# Tuning a nanobody against an acyl carrier protein

The landmark of this site is the serine in an Asp-Ser-Ile motif, where acyl carrier proteins typically carry their phosphopantetheine arm. The target was the acyl carrier protein from Phascolarctobacterium sp., and the binder was a 122-residue nanobody. All structures and outcomes here were computed, and none came from experiment.

Target sequence: MELKEKLALIEEIFDVEEGSLTPETLLADVDEWDSIAALSLIVMLDENFEKTVSGAQIKALESVNDILVYMN

Starting nanobody: QVQLVESGGGSAQPGGSLRLSCAVSGSTLRDFYIGWFRQAPGKQRELVARINIFRGSTNYADSVKGRFTISRDNGWNTVYLQSNSLKPEDSAVYYCNVILFNEELLEAWYYWGQGTQVTVSS

Numbering runs sequentially along each chain, without an antibody scheme, making that serine the target's S35. Every substitution was in the nanobody, and each round was compared with the reference, the best design up to then.

## The CDR loops and the S35 helix

Round 1 combined Y33->N in CDR1 with L106->R in CDR3. The starting nanobody had no reliable placement on the target, so neither old residue had known partners. Predicted binding was weaker. The variant was also unplaced, leaving no contacts to explain why.

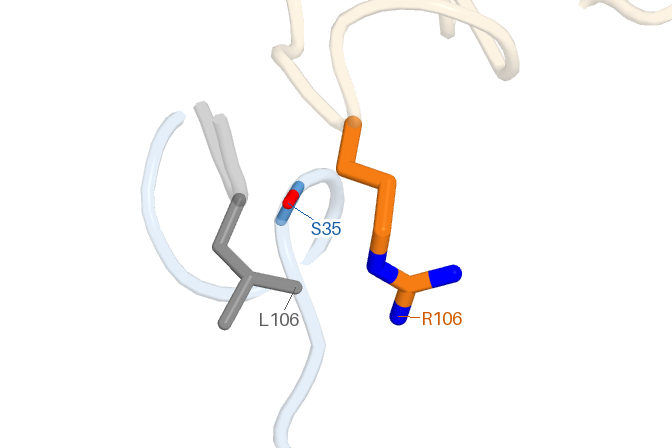
L106->R near the target's S35, with the old side chain gray, the new one orange and target residues blue. Dashes in these pictures mark polar contacts in a single prediction; only those that persist from model to model count as bonds in the text.

Round 2 shrank two CDR3 residues of unknown contacts, F101->L + A108->G. The pair was predicted to be deleterious, and the binding mode stayed uncertain.

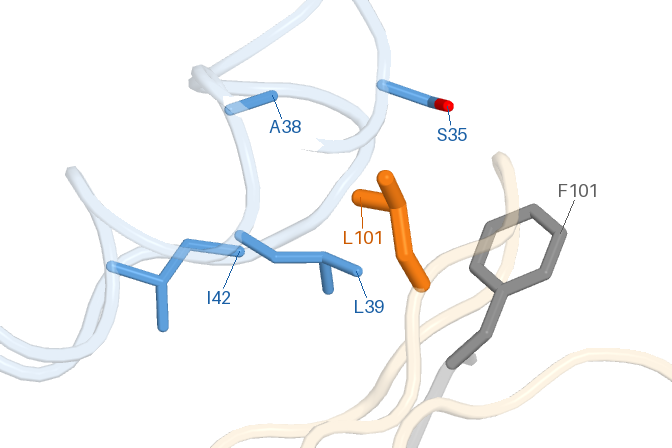
F101->L beside the target's S35, A38, L39 and I42.

Round 3 tried Y33->K + Y110->F, replacing two tyrosines with no assignable partners. This variant was predicted to bind more weakly. Without a dependable model, the added charge and the lost hydroxyls could not be judged.

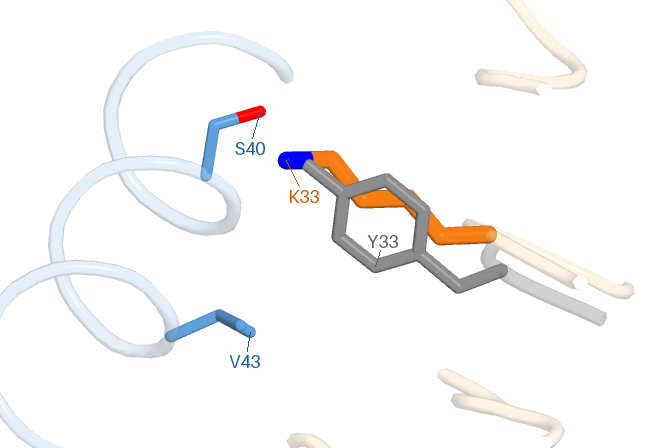
Y33->K near the target's S40 and V43.

Round 4 removed three aromatic rings, their contacts likewise unknown, through F54->D + F101->L + Y110->I. The set was predicted to diminish binding. No clear pose emerged, though losing so much aromatic surface may have hurt.

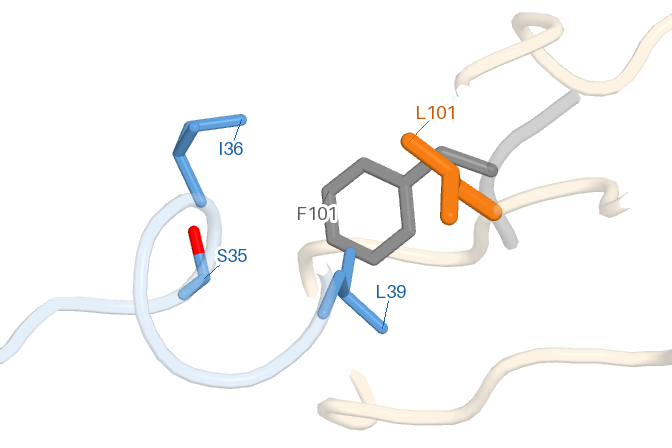
F101->L alongside the target's S35, I36 and L39.

Round 5 applied F32->D + E103->L, again at positions without defined partners. Predicted binding was weaker and the placement unresolved, so the starting sequence remained the reference.

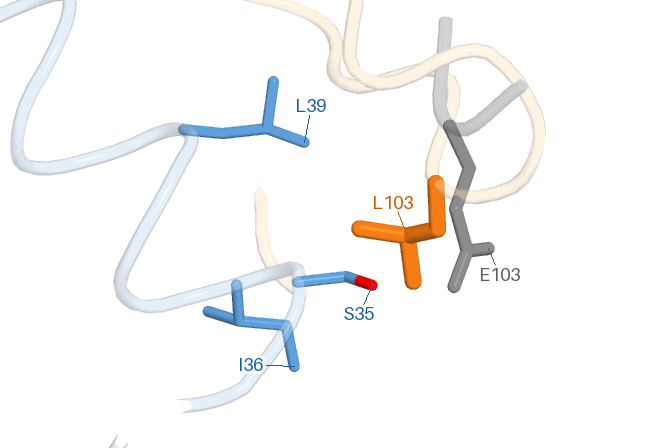
E103->L near the target's S35, I36 and L39.

Round 6 made F32->L alone, replacing a CDR1 ring with no established contact. The modelled interface improved, and this became the reference. The nanobody now had a credible pose, with L32 resting against the target's L39. Leucine probably fitted this nonpolar spot more easily than the bulkier ring.

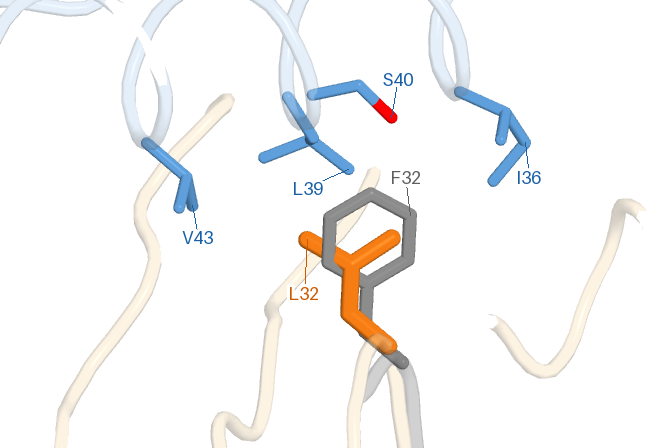
F32->L among the target's I36, L39, S40 and V43.

## The polar borders of the site

Round 7 tested R55->F in CDR2. The arginine had hydrogen-bonded to the backbone of the target's I13 and lain against its D15. The variant was predicted to bind far more weakly, and the pose became unreliable. Phenylalanine's side chain cannot donate a hydrogen bond or complement an acid, which likely explains the loss.

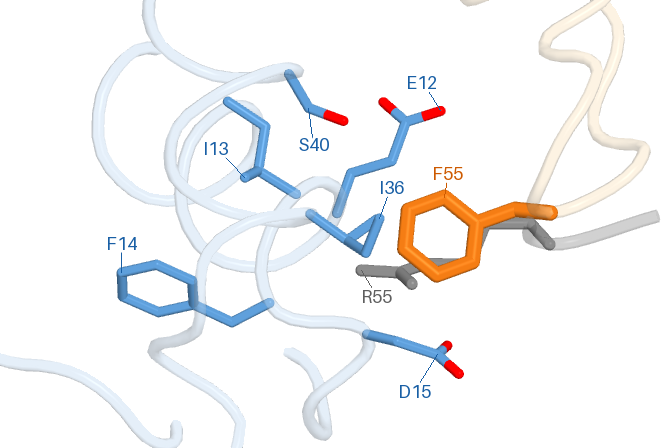
R55->F by the target's E12, I13, F14 and D15.

Round 8 paired N52->H + Y110->R. In CDR2, N52 had no consistent partner, while CDR3's Y110 had hydrogen-bonded to the target's E47. The pair was predicted to boost binding and was carried forward. H52 gained a hydrogen bond to the target's S40, and R110 formed salt bridges with its D46 and E47. A positive charge suits those adjacent acids, but either substitution could have supplied the gain.

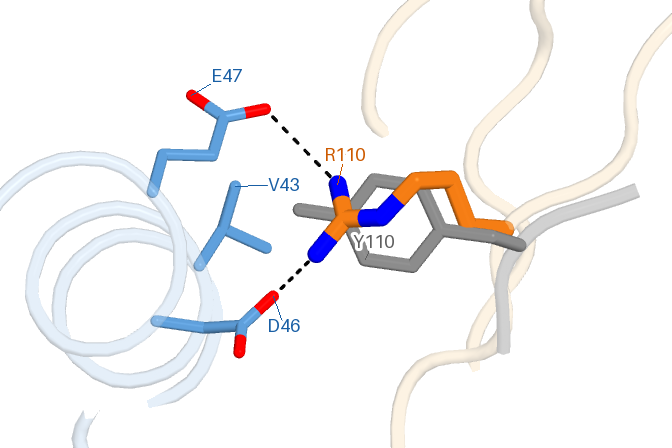
Y110->R facing the target's V43, D46 and E47.

## CDR3 along L39 and V43

Round 9 introduced A108->V, where alanine had only grazed the target's L39 and V43. Predicted binding was much weaker. The pose could no longer be trusted, suggesting that this version of the loop did not accommodate the branched side chain.

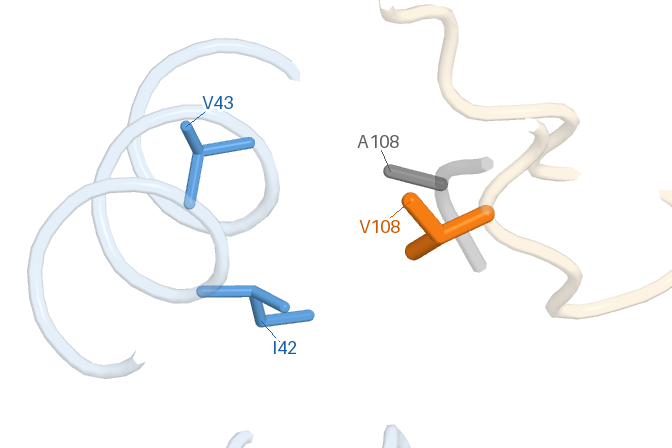
A108->V near the target's I42 and V43.

Round 10 made E103->I. The glutamate had sat against the target's S35 and hydrogen-bonded to it. The substitution was predicted to be neutral, and the reference stood. Isoleucine kept the packing without the hydrogen bond, so that bond may have been worth little, or nonpolar contact compensated.

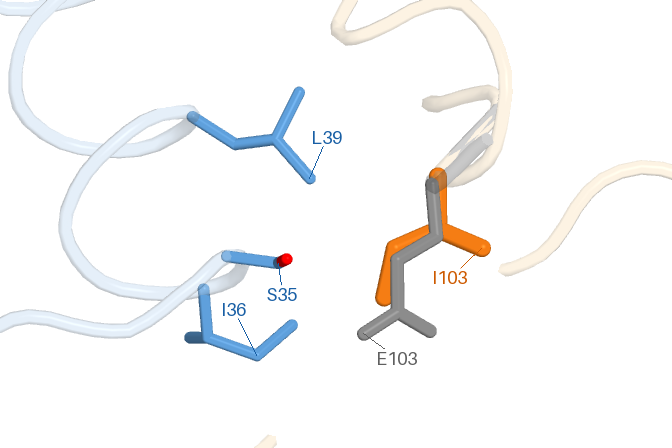
E103->I next to the target's S35, I36 and L39.

Round 11 joined T58->P + A108->V. CDR2's T58 had no lasting target contact, and A108 had lightly brushed the target's L39 and V43. The combination was predicted to be strongly deleterious. As with valine alone, the nanobody lost its defined placement.

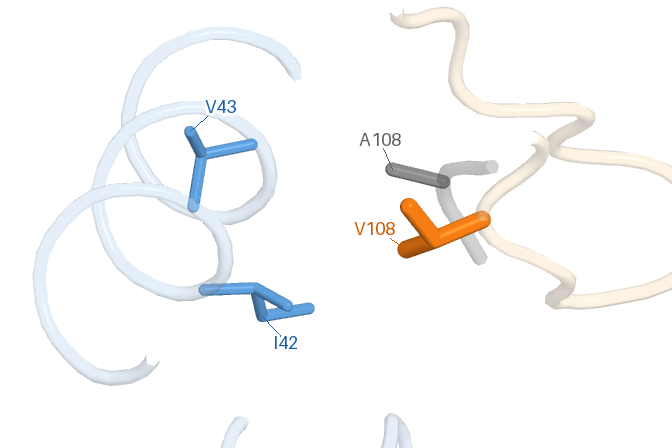
A108->V with the target's I42 and V43.

Round 12 tried D31->P + E107->R. CDR1's D31 had no regular partner, and E107 had only skimmed the target's L39. This design was predicted to bind more tightly and became the reference. The new residues made no additional contacts, although the nanobody's R110 now also packed against the target's E47. Removing two acids and adding a base plausibly suited this acidic target, and proline may have steadied CDR1.

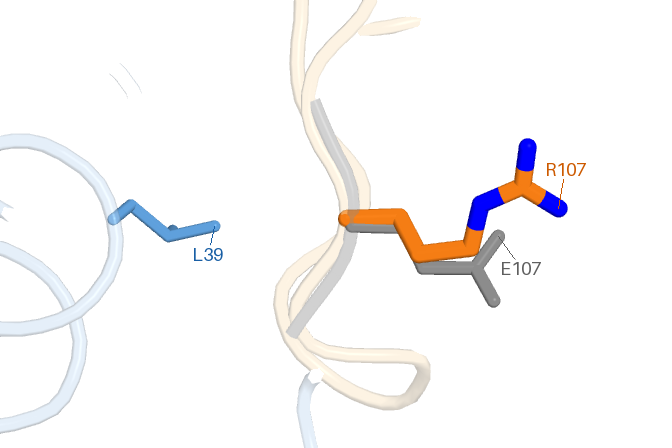
E107->R near the target's L39.

Round 13 combined L32->S + F101->W. Both old residues had pressed on the target's L39, and F101 also on its I36. The modelled interface deteriorated sharply, leaving no trustworthy pose. Serine may have uncovered the nonpolar patch, tryptophan may have crowded it, or both.

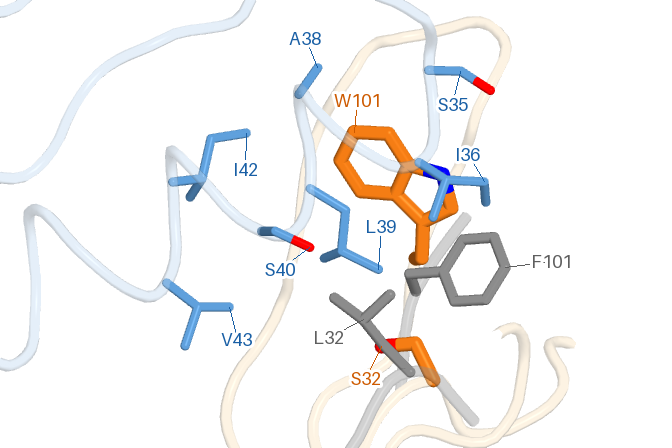
L32->S and F101->W around the target's I36, L39, S40 and V43.

Round 14 brought together T58->P + N102->D + A108->V. T58 still lacked a stable partner, N102 had grazed the target's L39, and A108 its L39 and V43. Predicted binding was stronger, and all three were kept. V108 now packed against the target's V43, while P58 made no consistent contact and D102 remained marginal.

Valine had been in two heavy predicted losses, one including P58. The differences this time were D102 and the inherited P31 and R107. Its CDR3 neighbors may have let the loop seat valine properly, but the contacts do not reveal how.

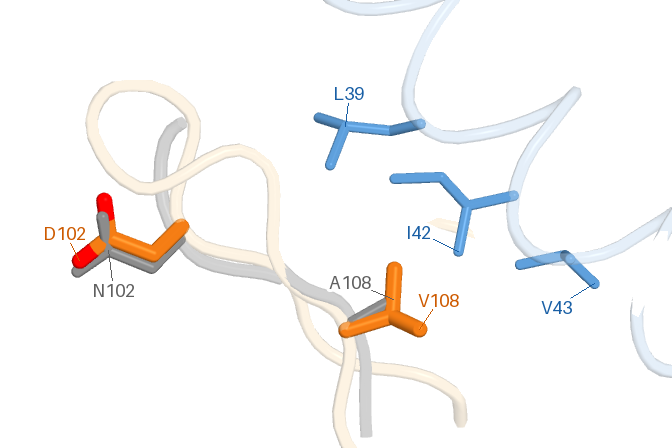
A108->V and N102->D by the target's L39, I42 and V43.

## The I36 patch and the periphery

Round 15 tested R30->P + F101->A. CDR1's R30 had no persistent contact, whereas F101 had covered the target's I36 and L39. The pair was predicted to diminish binding. P30 stayed unengaged and A101 reached only L39. The nanobody's E103 now leaned on the target's I36 and L39, and its L106 lost contact with S35. Glutamate was probably poor cover for a hydrophobic patch.

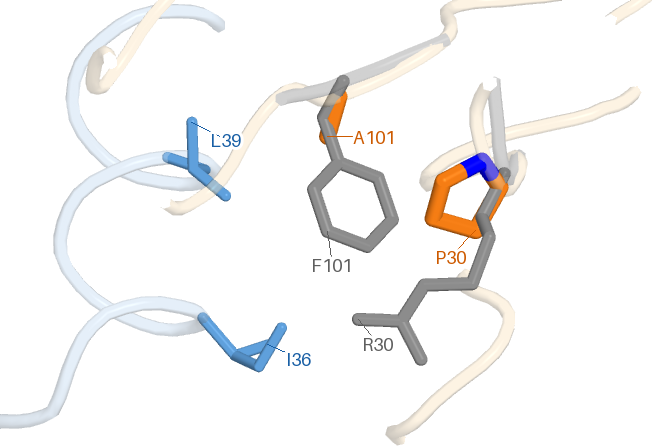
F101->A and R30->P, with the target's I36 and L39.

Round 16 used F101->A + L105->R, replacing the same ring over the target's I36 and L39 and a leucine that scarcely reached its G55. This variant was predicted to bind more weakly. R105 was equally marginal, A101 again lost I36, and the nanobody's E103 again settled on the patch. The repetition pointed toward the missing ring, though F101->A was never tested alone.

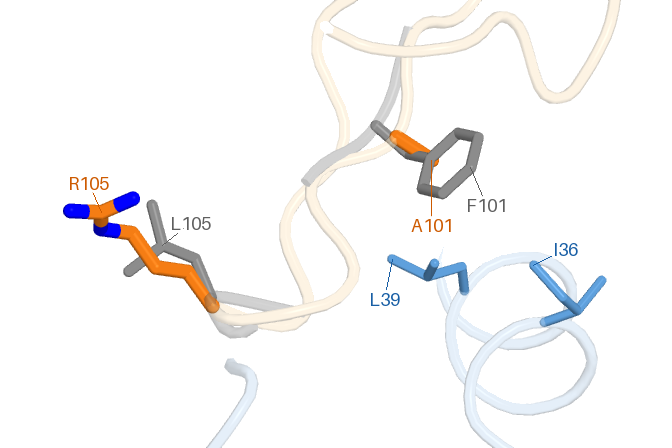
F101->A and L105->R, with the target's I36 and L39.

Round 17 made R30->P + G56->D, at CDR1 and CDR2 positions without steady partners. Predicted binding was essentially unchanged, and neither was kept. Both new residues stayed unengaged. The nanobody's R55 gained a salt bridge with the target's D15, but an extra contact does not guarantee a net benefit.

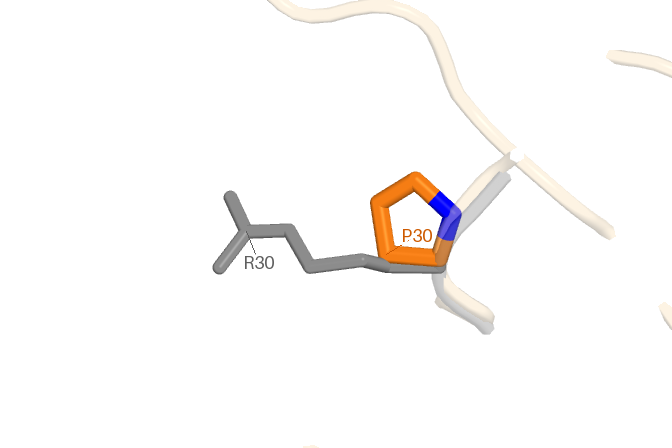
R30->P, with no target residue close enough to draw.

Round 18 paired I53->A + L105->R. CDR2's I53 had no sustained contact, and L105 had just brushed the target's G55. The pair was predicted to be neutral, so the reference stayed. Neither replacement engaged the target, consistent with tolerant positions. Together with round 17, this reinforced the suspicion that F101->A had caused the earlier losses.

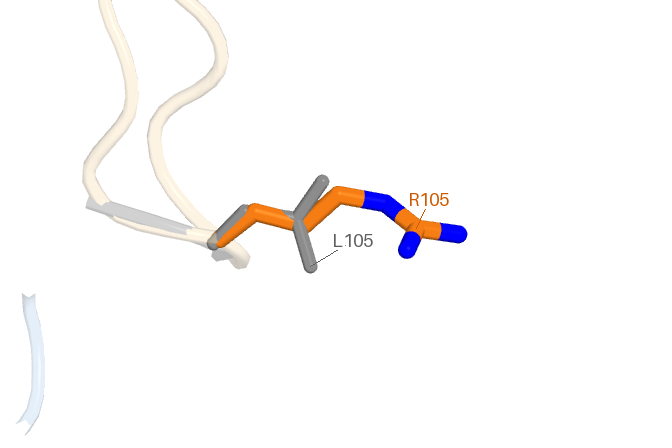
L105->R, with no target residue within drawing range.

## CDR1 over V43

Round 19 combined Y33->R + R107->Y. Y33 had packed against the target's V43, and R107 had skimmed its L39. Predicted binding was far weaker. R33 formed a salt bridge with the target's E47 but gave up V43, while Y107 remained peripheral. The nanobody's H52 lost its hydrogen bond to S40, its L106 left S35, and its R110 packed on D46 instead of E47. The new ion pair apparently could not repay these disruptions, although the two substitutions were not separated.

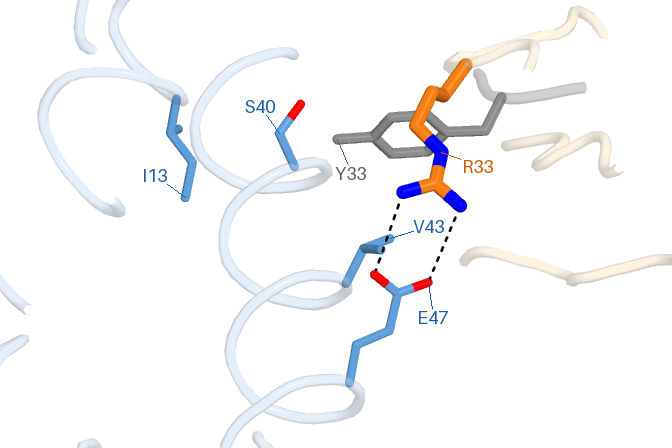
Y33->R among the target's I13, S40, V43 and E47.

## The whole interface

The best design was that of round 14, carrying D31->P + F32->L + N52->H + T58->P + N102->D + E107->R + A108->V + Y110->R. It was predicted to bind far more tightly than the start, with a confidently modelled interface.

Final nanobody: QVQLVESGGGSAQPGGSLRLSCAVSGSTLRPLYIGWFRQAPGKQRELVARIHIFRGSPNYADSVKGRFTISRDNGWNTVYLQSNSLKPEDSAVYYCNVILFDEELLRVWRYWGQGTQVTVSS

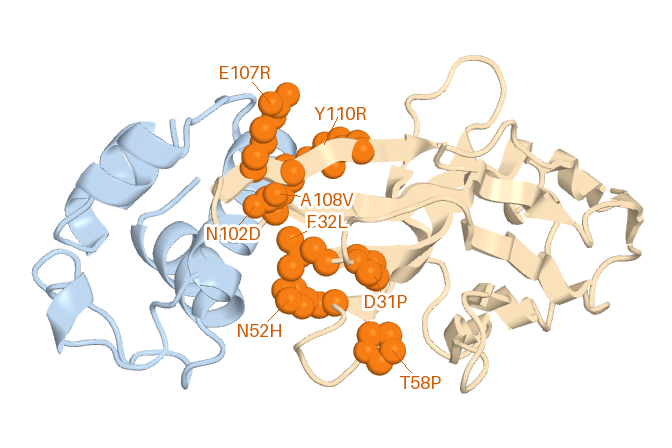
The final complex, with the target pale blue, the nanobody pale orange and side chains that differ from the start as orange spheres.

The predictions favored nonpolar cover for the target's I36, L39 and V43. The nanobody supplied L32 on L39, F54 on I36, F101 across both, and Y33, I99 and V108 on V43. Its L106 extended over the target's S35, L39, G55 and K59. Size seemed to matter: leucine beat phenylalanine at 32, and valine at 108 was accepted only after other substitutions.

Around that core, the models favored hydrogen-bond donors and positive charge. The nanobody's R55 bonded to the target's I13 backbone beside D15, H52 bonded to S40, R50 paired with E47, and R110 with D46 and E47. Against the target's S35, glutamate and isoleucine at 103 did about equally well.

The predictions argued most directly against replacing R55 with a nonpolar ring. Less certainly, since these came in combinations, they disfavored polar residues at 32, replacing F101, and trading Y33's packing for a charge.